# Designing a nanobody against the Campylobacter ribonuclease P protein component

Target, the ribonuclease P protein component from Campylobacter: MSSLKEFSSINSQKEFNRIYKQNQKWFNKACVVYYDKKQSKTYAVIASKKVGCAVYRNKARRLIKAIFLRLYEQLESGEYVFIIKKELFELSFCELEKNIKWSLKKLGAIKEDKIEKTSNNIN

Starting nanobody, numbered sequentially along its chain: EVQLVESGGGLVQPGGSLTLSCAASGFTDSIDVMAWYRQAPGKKRELVAFIESDGSTYYMDSVKGRFTISRDNAKNSVYLQMNSLRAEDTAVYYCAALGKRLPPLSWGQGTLVTVSS

All structures and binding effects here are computed predictions, not measurements.

## CDR3 and the other binding loops

Does G99L with L102R make a better binder than the starting design?

No, they are predicted to be on par. Binder position 99 has no steady contact either way, and Arg102 loses the leucine's contact with target Ser40. New packing elsewhere, including binder Pro103 against target Lys41 and Thr42, may compensate. The starting design remains the template, the best design so far.

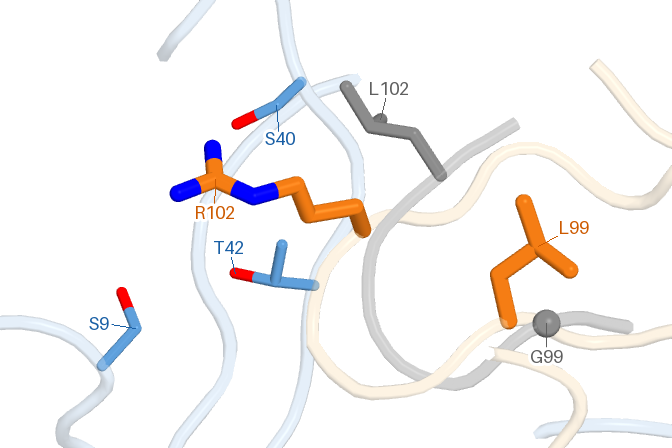
G99L and L102R near target Ser9, Ser40 and Thr42, with old side chains gray, new ones orange and target residues blue. Here and below, any dashes link polar atoms that lie close in one sampled model; some don't hold up in repeat predictions, and the text doesn't count them.

Is binding enhanced by F50M with L98S?

No, predicted binding is diminished. In CDR2, Phe50 lies against the target's helical residues Arg62, Lys65, Ala66 and Leu69, whereas methionine reaches only Lys65 and Ala66. In CDR3, Ser98 loses the leucine's faint contacts, and the pose shifts. A broad ring may cover this surface better, but neither substitution is tested alone.

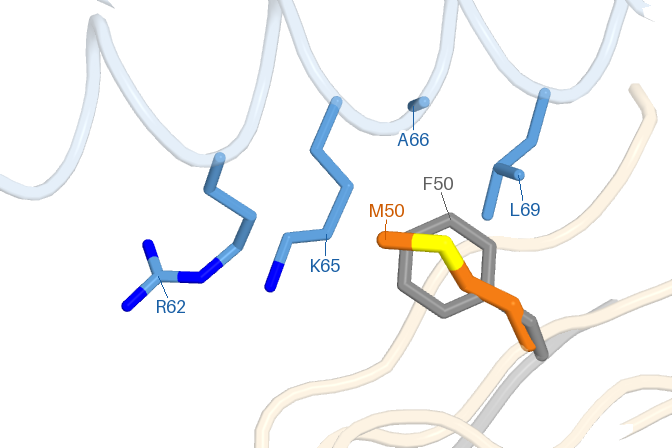
F50M beside target Arg62, Lys65, Ala66 and Leu69.

Does D29S with L102R help or harm binding?

Neither, really, in the prediction. Position 29 in CDR1 has no steady partner before or after. The pose shifts, and binder Arg102 only grazes target Ser40 and Thr42, again suggesting that leucine's packing against Ser40 is dispensable.

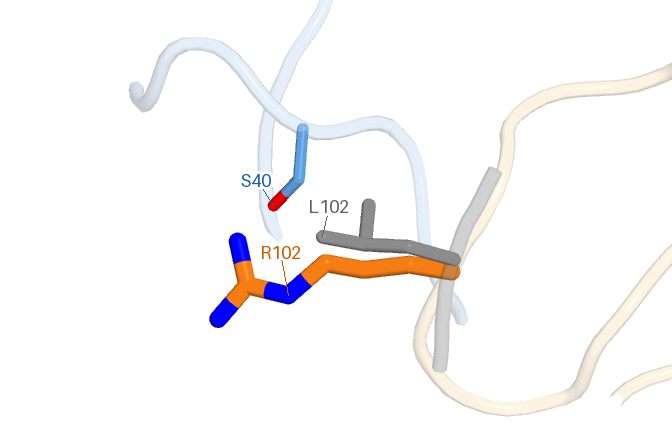
L102R near target Ser40, with the old binder laid onto the new pose.

Is the variant with K100P and P104I worse at binding than the template?

No, it is predicted to be better, and it becomes the template. Neither new CDR3 residue holds a steady target contact. Elsewhere, binder Arg101 gains a salt bridge to target Glu15, and framework Leu47 meets target Leu69. Proline restricts the backbone, so the benefit may come through loop shape, though the two substitutions cannot be separated.

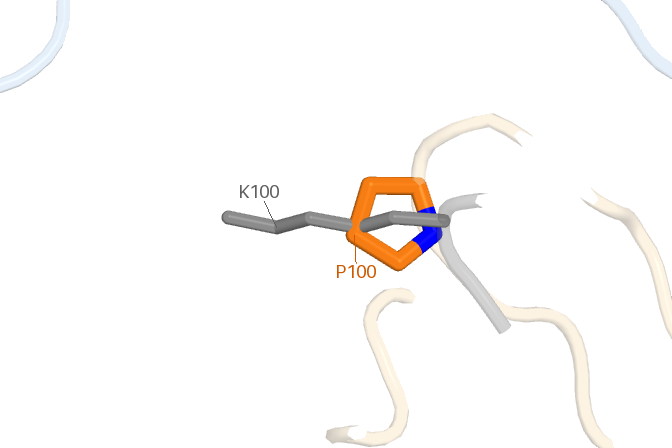
K100P, with the old binder laid onto the new pose and no target residue close enough to draw.

Does R101P with L102F make a better binder than the template?

No, it is predicted to be a far poorer one. Proline removes the salt bridge from binder Arg101 to target Glu15, while binder Phe102 only brushes target Lys41 and Thr42. The lost charge pair or an overly constrained CDR3 could be responsible.

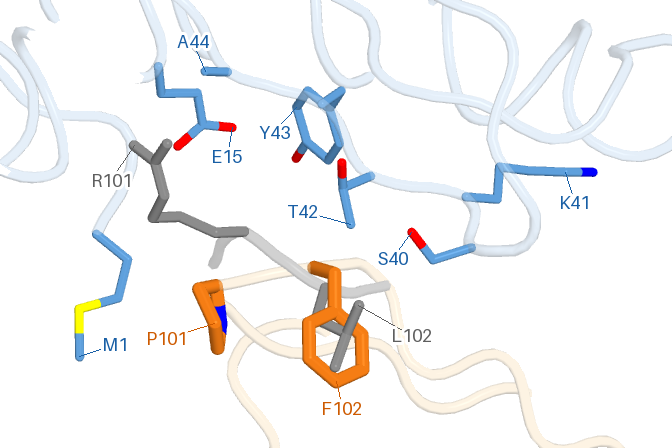
R101P and L102F with target Met1, Glu15 and Ser40 through Ala44.

Is binding enhanced by P103Y?

No, modelled binding is diminished. Binder Pro103 rests against target Lys41, but the larger tyrosine makes only glancing contact with Lys41 and Tyr72. Proline's compact ring probably fits this part of CDR3 better.

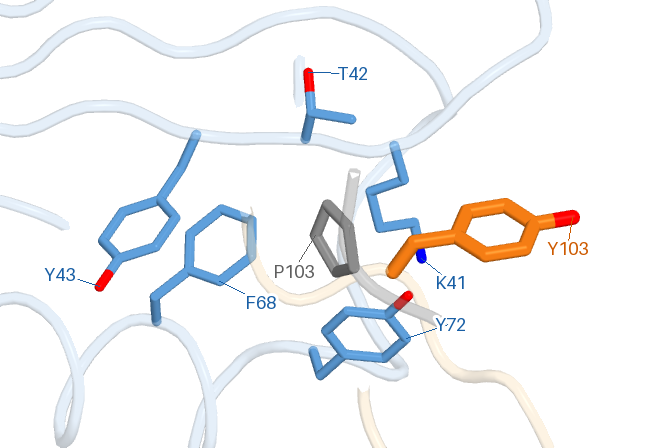
P103Y among target Lys41, Thr42, Tyr43, Phe68 and Tyr72.

Does I104S help or harm binding?

It is predicted to help, and Ser104 joins the template. Isoleucine has no steady contact, and serine merely skims target Lys41 and Tyr72. The pose shifts, however: binder Pro103 forms a backbone-to-backbone hydrogen bond with Lys41, and the backbone of binder Leu105 bonds to Tyr72. A small polar residue may let CDR3 settle into these bonds, outweighing the loss of binder Arg101's bridge to target Glu15.

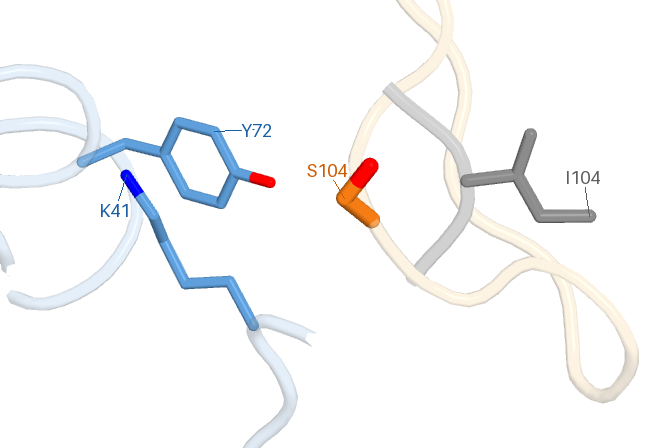
I104S near target Lys41 and Tyr72, with the old binder laid onto the new pose.

Is the P100E variant worse at binding than the template?

Yes, it is computed to be worse. Both residues make only faint contact near the target's N-terminus. With glutamate the pose moves, and binder Pro103 loses its backbone bond to target Lys41, suggesting that Pro100 helps hold CDR3 in shape.

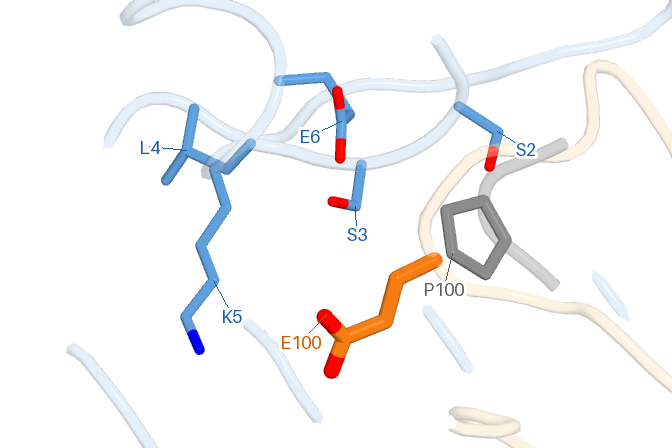
P100E beside target Ser2, Ser3, Leu4, Lys5 and Glu6.

## CDR2 and the target's helical surface

Is the Y58D version a better binder than the template?

No, it is predicted to be poorer. Binder Tyr58 sits against target Ala66 and hydrogen-bonds to Arg70. In the shifted pose, aspartate scarcely reaches either. Its charge could complement arginine, but it seems too short to replace the ring and hydroxyl.

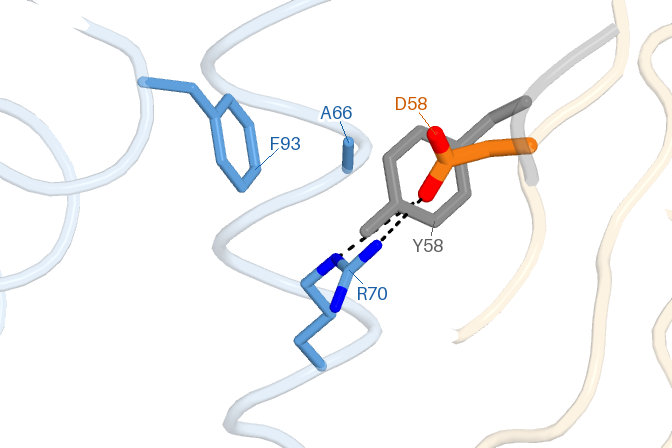
Y58D with target Ala66, Arg70 and Phe93.

Is binding enhanced by E52D with S56W?

Yes, predicted binding is enhanced, and both substitutions enter the template. The shorter binder Asp52 keeps the salt bridge to target Lys65 but gives up the one to Arg62. Binder Trp56 lies against Arg62 as serine does, but its broad ring may add surface coverage and cation–π attraction. The pose also shifts, bringing binder Val33 against target Leu69. Neither substitution can take sole credit.

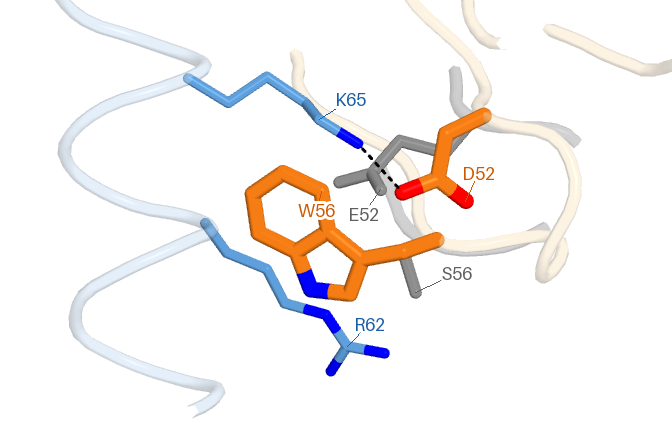
E52D and S56W beside target Arg62 and Lys65.

## CDR3 at target Tyr72

Does L105E help or harm binding?

It greatly harms predicted binding. Binder Leu105 leans on target Tyr72 and bonds to it through the backbone. Glutamate instead forms salt bridges with target Lys41 and Lys111. The pose shifts, breaking binder Pro103's backbone bond to Lys41 and parting framework Trp107 from target Glu73. The new charge pairs apparently cannot repay these losses.

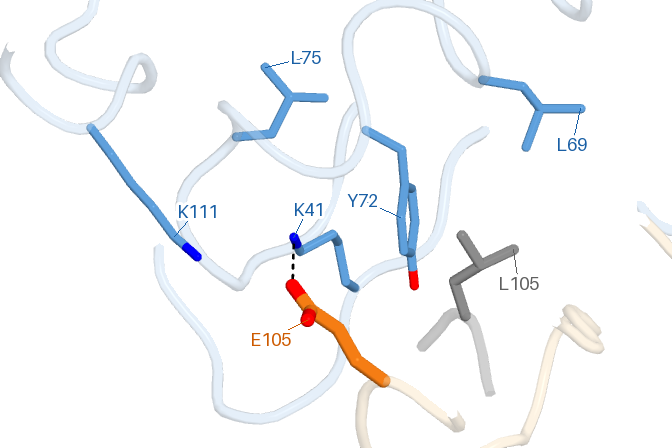
L105E among target Lys41, Leu69, Tyr72, Leu75 and Lys111.

## The surface around target Arg62, Lys65 and Ala66

Is the W56Q variant worse at binding than the template?

Yes, it is predicted to be worse. Binder Gln56 still lies against target Arg62 and even adds a hydrogen bond. That bond seems to be worth less than tryptophan's large aromatic face.

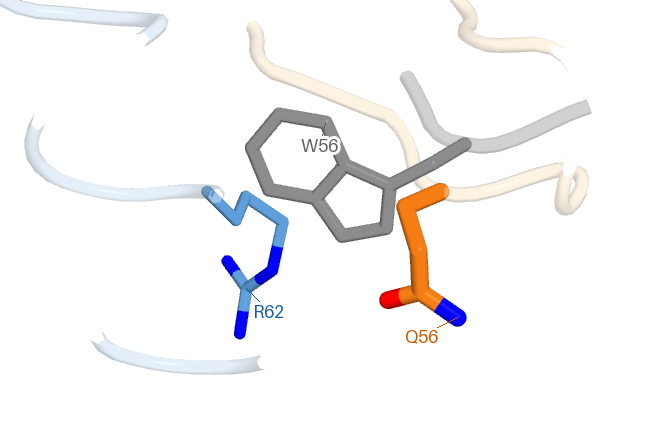
W56Q next to target Arg62.

Is the W56E version a better binder than the template?

No, it is expected to be poorer. Binder Glu56 keeps contact with target Arg62 and forms a salt bridge with it. Pairing charges costs them some of their surrounding water, which may be why the bridge does not make up for the ring.

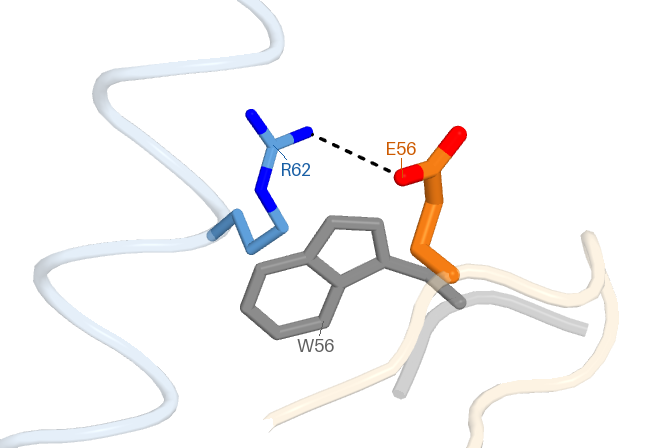
W56E next to target Arg62.

Is binding enhanced by V33E with Y58E?

No, modelled binding is sharply diminished. In CDR1, Glu33 retains valine's contacts with target Lys65 and Leu69, adding a salt bridge to Lys65 and a hydrogen bond to Tyr43. Binder Glu58 loses tyrosine's hold on target Arg70 and hardly meets Ala66. Y58D suggests that this loss matters, and placing a charge beside Leu69 may cost more.

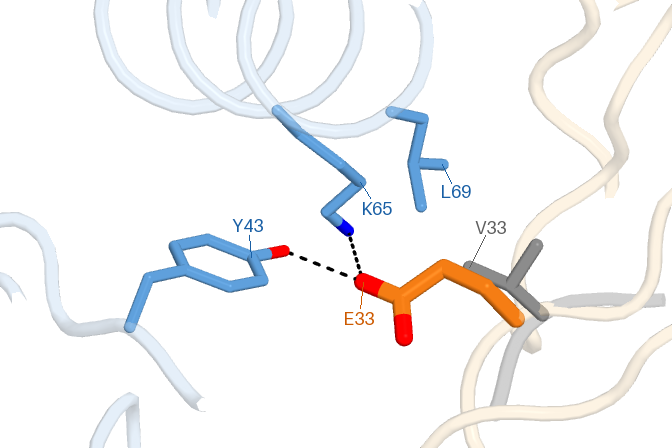
V33E with target Tyr43, Lys65 and Leu69.

Does W56D help or harm binding?

It severely harms predicted binding. Binder Asp56 still contacts target Arg62, but binder Val33 loses target Leu69. Aspartate offers neither tryptophan's ring nor the polar bonds that the longer glutamine and glutamate make here, which may explain the larger penalty.

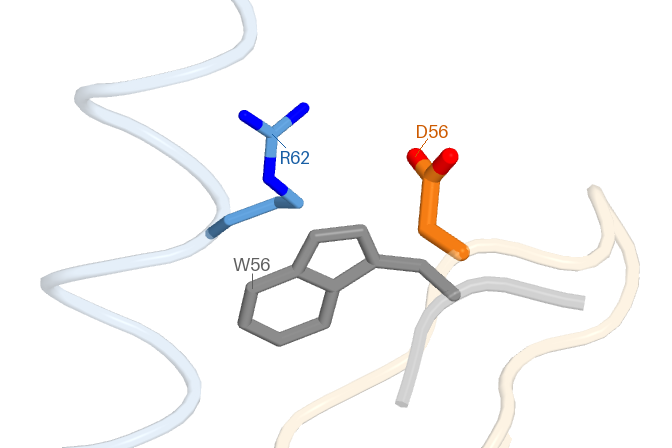
W56D next to target Arg62.

Is the variant with Y58R and L105T worse at binding than the template?

Yes, it is predicted to be far worse. Binder Arg58 contacts target Ala66 and Phe93 but loses Arg70, whose like charge may repel it. Binder Thr105 keeps only a faint contact with target Tyr72. As the pose shifts, CDR3 loses its backbone bonds to Tyr72 and Lys41. Either substitution could account for much of the drop.

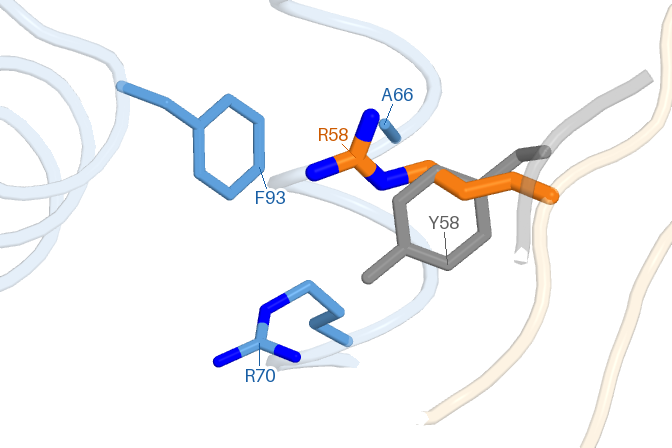
Y58R with target Ala66, Arg70 and Phe93.

## The whole interface

The best design carries E52D, S56W, K100P and P104S, the last reached by way of isoleucine. It is predicted to bind far better than the starting nanobody, and its interface is modelled with confidence.

Final sequence: EVQLVESGGGLVQPGGSLTLSCAASGFTDSIDVMAWYRQAPGKKRELVAFIDSDGWTYYMDSVKGRFTISRDNAKNSVYLQMNSLRAEDTAVYYCAALGPRLPSLSWGQGTLVTVSS

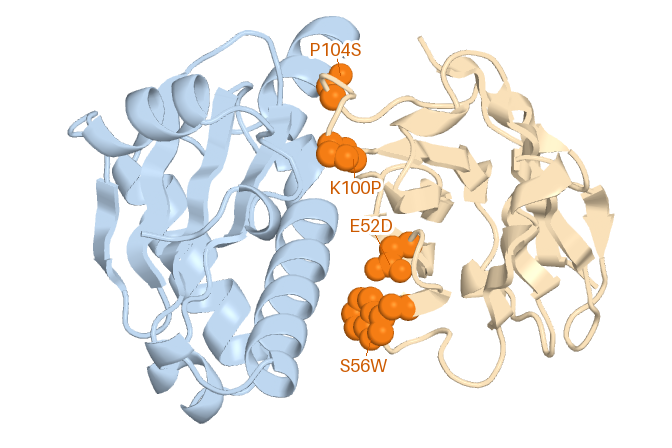
The final complex, with the target pale blue, the binder pale orange and side chains that differ from the start as orange spheres.

The predictions favor aromatic CDR2 side chains against the target's basic helical surface: binder Phe50 over target Lys65, Ala66 and Leu69, binder Trp56 against Arg62, and binder Tyr58 against Ala66 and Arg70. The binder's acidic Asp32 and Asp52 pair with target Lys65, while its nonpolar Val33 and Leu47 cover target Leu69. From the framework, Tyr37 hydrogen-bonds to the Leu69 backbone, and Arg45 and Trp107 engage target Glu73. The roles of Asp32 and the framework residues rest on modelled contacts alone.

In CDR3, the predictions favor proline at 100 and 103, a small serine at 104 and a hydrophobic leucine at 105, a combination that appears to support backbone hydrogen bonds to target Lys41 and Tyr72.

They disfavor replacing those prolines, or trading the binder's Trp56, Tyr58 or Leu105 for acidic side chains. Although this target surface is rich in positive charge, a new salt bridge is predicted to be a poor exchange for aromatic or hydrophobic packing.